The binder covers a largely hydrophobic surface where a helix and several strands of the target meet, with polar side chains around the rim. The target is a DUF1439 domain-containing protein from Stenotrophomonas, and the binder is a 68-residue helical miniprotein. All structures and outcomes described here are computed, not measured.

Target sequence: MRLPSMLLYTVLAATSLGLAGTASAALQRHDDGFSVGIEQITPHLQQQFPWQQALIEGVLEVSLQRPELQLLDDRAQLAVDISTLSLGQRSDLGRAQVSSKLRLDPHKGAVYLEQPQLIGFTLADGRSVPVDAQTAQMINQVLASYASQQPVYTLPAAYAAMAAGVDSLQIENGWLRVRMAR

Starting binder: DRRTAYLLRIVFALRQIAQSGEEEARAAIRELLAYARDVRREMRERGDDDEVMEEVLTRLIAYAEERL

In silico complex, binder last:
């Protein structure tokens, strides 16, 4: 029977090739849910960049580039370059450091930033700038627009079907911990 | 430095206009227009030769004037 042999061969081939590093270490199953590691989130996040939004078509666009995400304590910390494209010329504004909670959209099986907040900004010339309220508010509006439009991670189809039953989403020990409702 | 501050303020203003109702958007457009004119005047007065920013401000002014 070809299908049983193909299935068995696939399992043996994965085991024989020492693909333990690809054994979804970033997606760990638990009795009450699962955990997603940064290794699963980072490639998905990086594929979404550069993220661009036209503010005045053909004249001014804002662009986010080179994302770096960390799961620290109970928050996501995102670093991202902010630039503008002005009449075809790029102007690098700097690199934003952002702190955010995460939320799961159970309908889409997708994880979004929730209420991203600027916590630091480094100018393109390397100077760190104290974040005053006006500047933070301006940058936070760009970040909020990004967060409303783009997930940072989309669950694989097998796990997306479980999203409707999710009770909670938390960041624990560098992992995104998803707990199912009982 | 100064370009960064100008662009951030402009981006914020355009976002606010897009999220506002007609009357609030018109008021925000008037404020953006005044800001853009002031910045362009200041750049000209100090001899700032940033030709790209000059053109962006000129087009921004035209954008705002068309919507008032």
């Amino acid at each position: 029977m070809r299908l049983p042999s193909m299935l068995l061969y696939t399992v043996l081939a994965a085991t024989s090739l020492g693909l333990a590093g690809t054994a979804s270490a970033a997606l760990q199953r638990h009795d009450d849910g699962f955990s997603v590691g940064i290794e699963q989130i980072t490639p998905h996040l990086q594929q979404q960049f550069p993220w661009q939004q036209a503010l005045i078509e053909g004249v001014l666009e804002v662009s986010l580039q080179r994302p770096e995400l960390q799961l620290l304590d109970d928050r996501a910390q995102l670093a991202v370059d902010i630039s503008t494209l002005s009449l075809g010329q790029r102007s690098d504004l700097g690199r934003a450091q952002v702190s955010s909670k995460l939320r799961l959209d159970p309908h889409k099986g997708a994880v979004y930033l929730e209420q991203p907040q600027l916590i630091g900004f480094t100018l393109a010339d390397g100077r760190s700038v104290p974040v005053d309220a006006q500047t933070a508010q301006m940058i936070n509006q760009v970040l909020a627009s990004y967060a409303s439009q783009q997930p940072v991670y989309t669950l694989p189809a097998a796990y997306a079907a479980m999203a409707a039953g999710v009770d909670s989403l938390q960041i624990e020990n560098g992992w995104l911990r998803v707990r199912m409702a009982r | 430095d100064r370009r960064t501050a100008y662009l951030l303020r402009i981006v914020f203003a355009l976002r606010q206009i897009a999220q506002s109702g007609e009357e609030e958007a018109r008021a925000a457009i008037r404020e953006l227009l005044a800001y853009a004119r002031d910045v362009r005047r200041e750049m000209r007065e100090r001899g700032d030769d940033d030709e790209v920013m000059e053109e962006v401000l000129t087009r921004l002014i035209a954008y705002a004037e068309e919507r008032l």

## Candidate 1: position 24

The first mutation puts arginine in place of the binder's Glu24, a second-helix residue with no lasting target contact. The prediction is essentially unchanged. Arginine finds no partner either, and the starting design remains the running best.

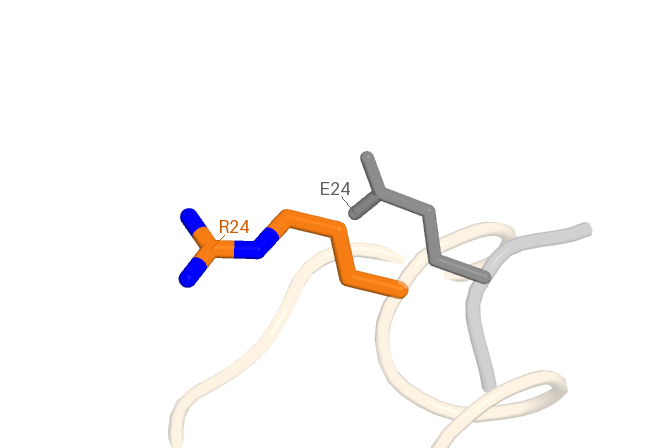
Arginine in place of Glu24, with no target residue near enough to draw; close-ups show old side chains in gray, new ones in orange and target residues in blue. In every panel, a dashed line is a polar contact in that particular model; the text goes by what most predictions agree on, which may be fewer bonds.

## Candidate 2: positions 1 and 64

Serine goes in place of Asp1, which grazes the target's Leu123, and leucine in place of Ala64, which lies off the interface. The predicted effect is positive, and both are carried forward. Neither new residue holds a target contact, so the interface does not explain the gain, and neither can be credited alone.

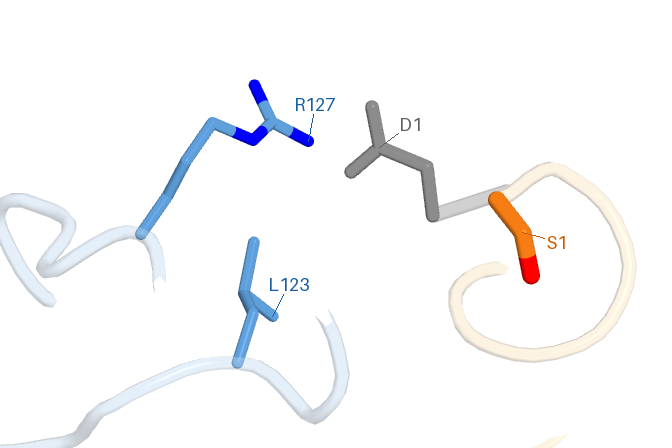
Serine in place of Asp1, with target residues Leu123 and Arg127.

## Candidate 3: position 14

This candidate has proline in place of Leu14, a first-helix residue resting against the target's Leu55 and Ile56. It comes out about level in the prediction and is not kept. Proline loses those contacts and usually strains a helix, but new contacts may compensate, including binder Leu8 with target Phe121 and binder Phe12 with target Ile82.

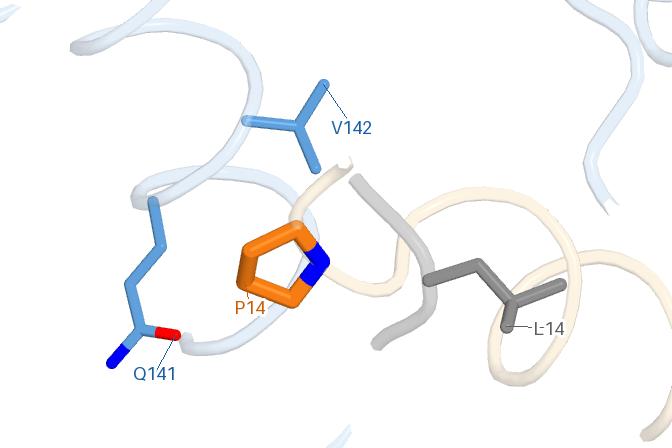
Proline in place of Leu14, with target Gln141 and Val142 and the old binder laid onto the new pose.

## Candidate 4: positions 12 and 59

Methionine goes in place of Phe12, which lies along the target helix at Gln134, Gln137, Met138 and Gln141. Asparagine goes in place of Arg59, which touches the target's Val59 and Leu87. The pair is far inferior by the score, and the binder cannot be placed reliably. Losing an aromatic ring, a long side chain or both may be responsible.

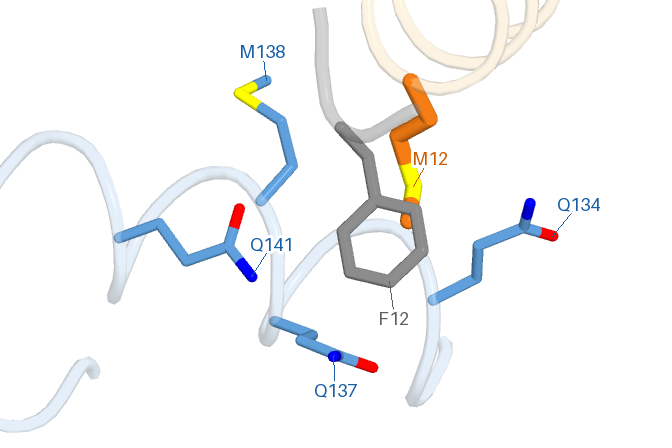
Methionine in place of Phe12, with target Gln134, Gln137, Met138 and Gln141.

## Candidate 5: position 24 again

Arginine in place of Glu24, still off the interface, is now tried alongside Ser1 and Leu64. This candidate is predicted to bind much better and becomes the running best. Arg24 makes no lasting contact, but the first helix settles differently: binder Leu7, Leu8 and Arg9 pick up target Leu93, Phe121 and Met138, respectively. Since the same mutation was neutral earlier, the gain may depend on the background or on variation in the modelled pose.

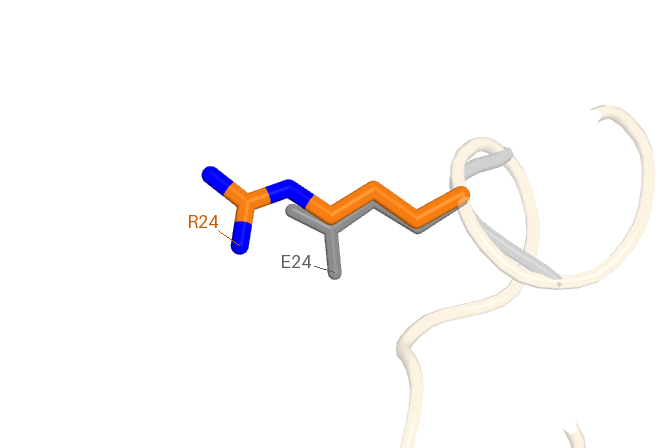
Arginine in place of Glu24, with the old binder laid onto the new pose and no target residue near enough to draw.

## Candidate 6: position 9

Here aspartate stands in place of Arg9, which hydrogen-bonds to the target's Gln134 and leans on Met138. The predicted effect is strongly negative. Aspartate only brushes Gln134, and binder Leu7, Leu8 and Phe12 lose hydrophobic partners. It is probably too short, and its charge is poorly suited to the target's nearby Asp132.

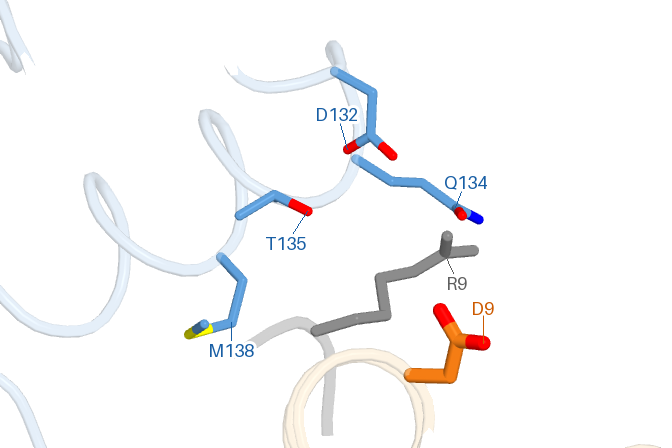
Aspartate in place of Arg9, with target Asp132, Gln134, Thr135 and Met138.

## Candidate 7: position 12

The mutation is leucine in place of Phe12, whose ring now sits among the target's Ile82, Ile139 and Val142. It is expected to reduce affinity sharply. Leucine lies instead against Gln134, Gln137 and Met138, and binder Leu8 loses target Phe121. The hydrophobic recess seems to need the ring's size and shape.

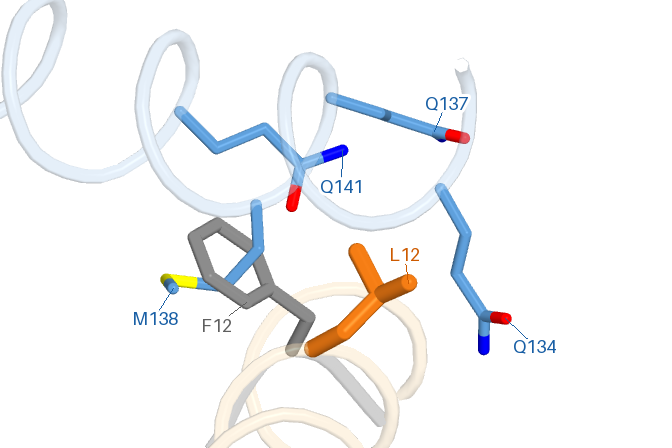
Leucine in place of Phe12, with target Gln134, Gln137, Met138 and Gln141 and the old binder laid onto the new pose.

## Candidate 8: position 16

Leucine goes in place of Gln16, which hydrogen-bonds to the target's Gln141. The candidate comes out ahead in the prediction and becomes the running best. Leu16 lies against both Met138 and Gln141, and binder Arg9 gains a salt bridge to target Asp132, although binder Gln19 loses its hydrogen bond to target Ser145. Covering the methionine is plausibly worth more than polar bonds at the rim, where water competes.

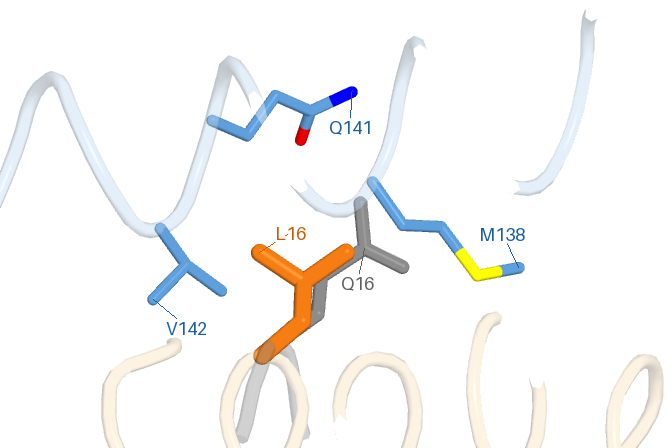
Leucine in place of Gln16, with target Met138, Gln141 and Val142.

## Candidate 9: positions 7 and 10

This candidate has glutamine in place of Leu7, which touches the target's Leu93, and valine in place of Ile10, which skims the target's Leu60. It is predicted to bind much worse. Gln7 keeps Leu93 and hydrogen-bonds to target Ser91, but binder Arg3 loses its bonds to Ser91 and Gln89. Val10 makes the same faint contact as before. Glutamine may displace Arg3, though the two mutations cannot be separated.

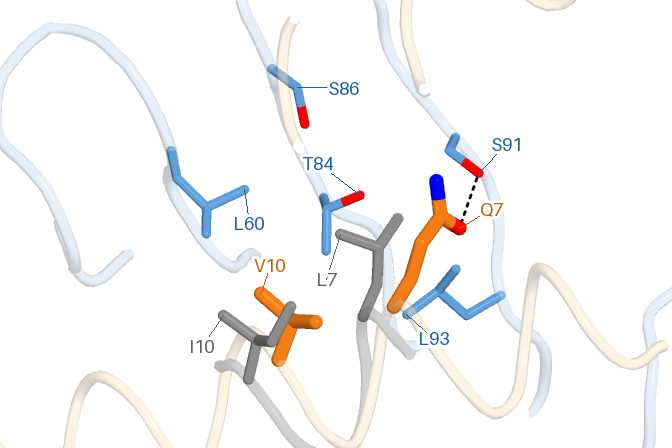
Glutamine in place of Leu7 and valine in place of Ile10, with target Leu60, Thr84, Ser86, Ser91 and Leu93.

## Candidate 10: positions 13 and 16

Glycine goes in place of Ala13 and asparagine in place of Leu16. Both old residues touch the target's Met138, and Leu16 also meets Gln141. The pair falls far behind in the prediction. Neither replacement reaches Met138, and the binder loses its salt bridge and contacts with target Phe121. Reduced hydrophobic cover and two poor helix formers could both contribute.

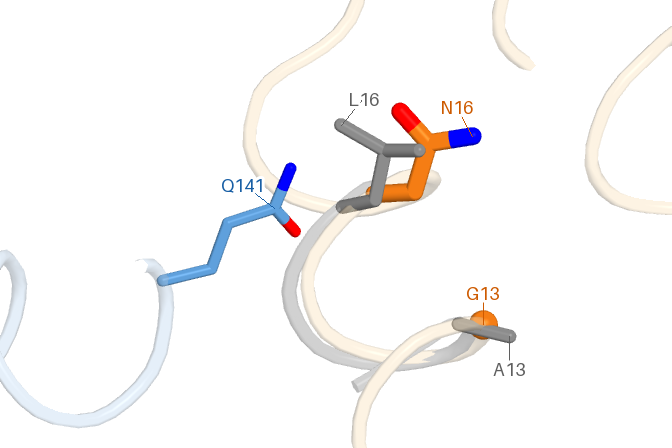
Asparagine in place of Leu16 and glycine in place of Ala13, with target Gln141 and the old binder laid onto the new pose.

## Candidate 11: position 9 again

Next comes tyrosine in place of Arg9, which now pairs with the target's Asp132, hydrogen-bonds to Gln134 and runs along Thr135 and Met138. The result is far inferior by the score, with no dependable binding arrangement. Taken with the aspartate result, this suggests that the site needs flexible reach and positive charge, which bulk cannot replace.

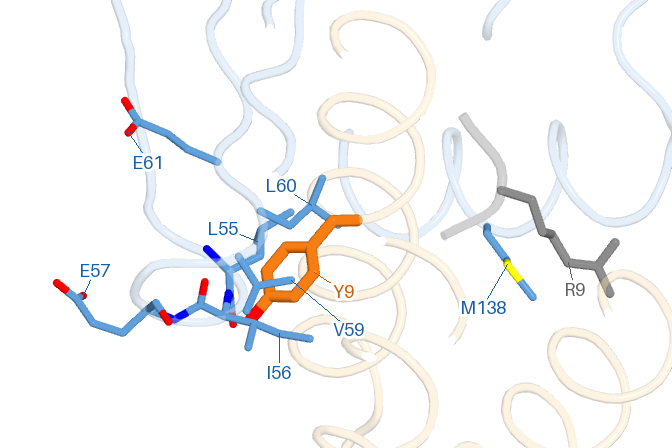
Tyrosine in place of Arg9, laid onto the earlier pose, with target residues including Leu55, Leu60 and Met138.

## Candidate 12: position 10

Serine goes in place of Ile10, which has only a glancing contact with the target's Leu60. The predicted effect is strongly negative, and the binder's placement becomes uncertain. So faint a contact does not explain the loss; isoleucine may instead support the binder's own fold.

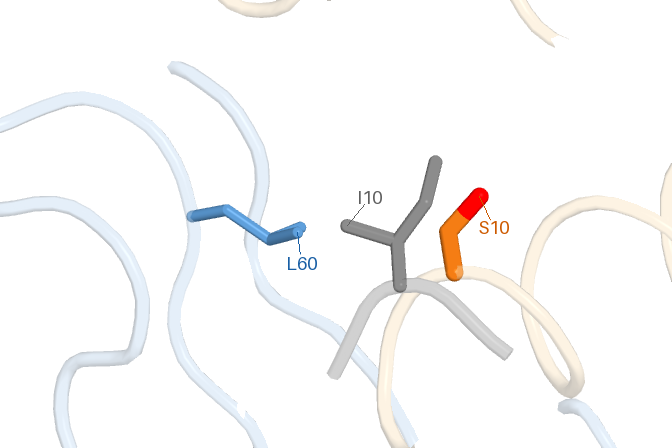
Serine in place of Ile10, with target Leu60.

## Candidate 13: positions 8 and 19

Tryptophan goes in place of Leu8, which touches the target's Leu93 and Phe121. Histidine goes in place of Gln19, which hydrogen-bonds to the backbone of target Gln141 and touches Val142. The combination is expected to reduce affinity greatly. Trp8 reaches further, to Thr135, Met138 and Ile139, but binder Arg3, Thr4 and Leu7 lose contacts, and His19 only grazes Gln141. The large ring may pry the helix away, or the missing backbone bond may be responsible.

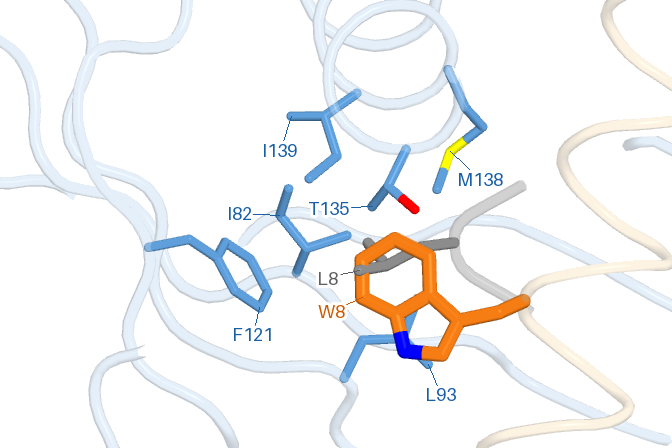
Tryptophan in place of Leu8, with target Ile82, Leu93, Phe121, Thr135, Met138 and Ile139.

## Candidate 14: positions 3 and 11

This candidate has leucine in place of Arg3, which hydrogen-bonds to the target's Gln89 and Ser91, and isoleucine in place of Val11, which nestles against the target's Leu55, Leu60 and Val62. It is about equal by the score and is not kept. Leu3 gives up the hydrogen bonds, while Ile11 keeps its partners and adds target Thr84. The effects may cancel, or both may be small.

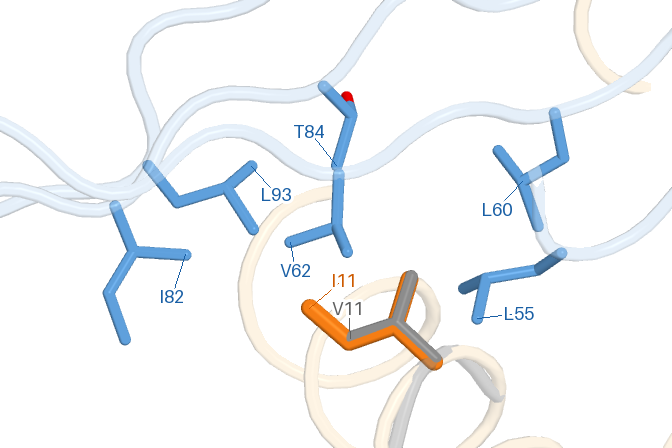
Isoleucine in place of Val11, with target Leu55, Leu60, Val62, Ile82, Thr84 and Leu93.

## Candidate 15: positions 9 and 11

Phenylalanine goes in place of Arg9, the partner of target Asp132 and Gln134, and leucine in place of Val11, beside target Leu55, Leu60 and Val62. The pair is predicted to bind far worse, and no trustworthy complex emerges. Given the earlier results at position 9, losing arginine could suffice, so leucine's own effect is unknown.

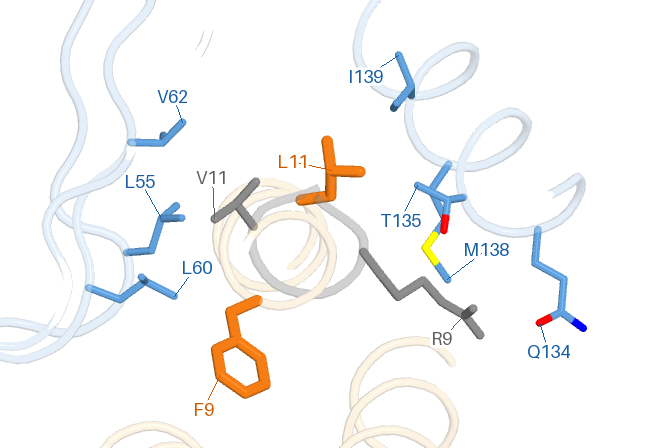
Phenylalanine in place of Arg9 and leucine in place of Val11, laid onto the earlier pose, with target residues including Leu55, Val62, Gln134 and Met138.

## What the predictions favor

Candidate 8 is the best overall, carrying Ser1, Leu16, Arg24 and Leu64. It has a confidently modelled interface and is predicted to bind far better than the starting design.

Final binder: SRRTAYLLRIVFALRLIAQSGEERARAAIRELLAYARDVRREMRERGDDDEVMEEVLTRLIAYLEERL

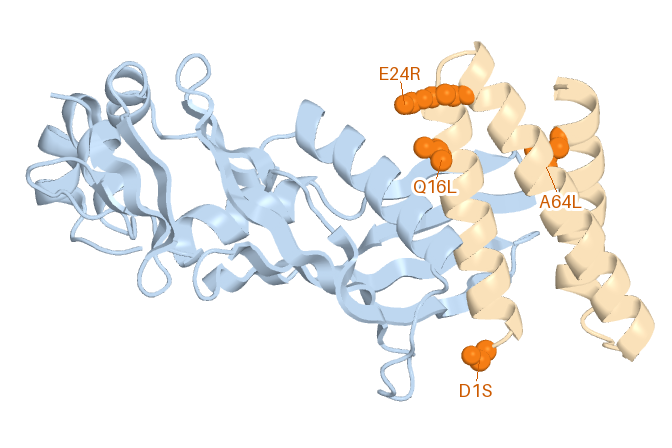
The final complex, with the target in pale blue, the binder in pale orange and side chains that differ from the start as orange spheres.

The binder's first helix carries most of the interface. The predictions favor arginine at position 9 for the target's Asp132 and Gln134, phenylalanine at 12 for the recess at Ile82, Ile139 and Val142, and leucine at 16 over Met138. The best design also keeps leucines at 7 and 8 against target Leu93, and valine at 11 against target Leu55, Leu60 and Val62, though isoleucine appears tolerable there. Its third helix covers target Ile56, Ser86 and Leu87, a patch little tested here.

The predictions argue against acidic or aromatic residues at binder position 9, a smaller side chain at 12 and serine at 10. Polar residues at 7 and 16, glycine at 13 and tryptophan at 8 are also suspect, but were introduced only in paired mutations. Contacts alone are an incomplete guide: some predicted gains come from positions off the interface, while a candidate that buries a larger side chain falls far behind.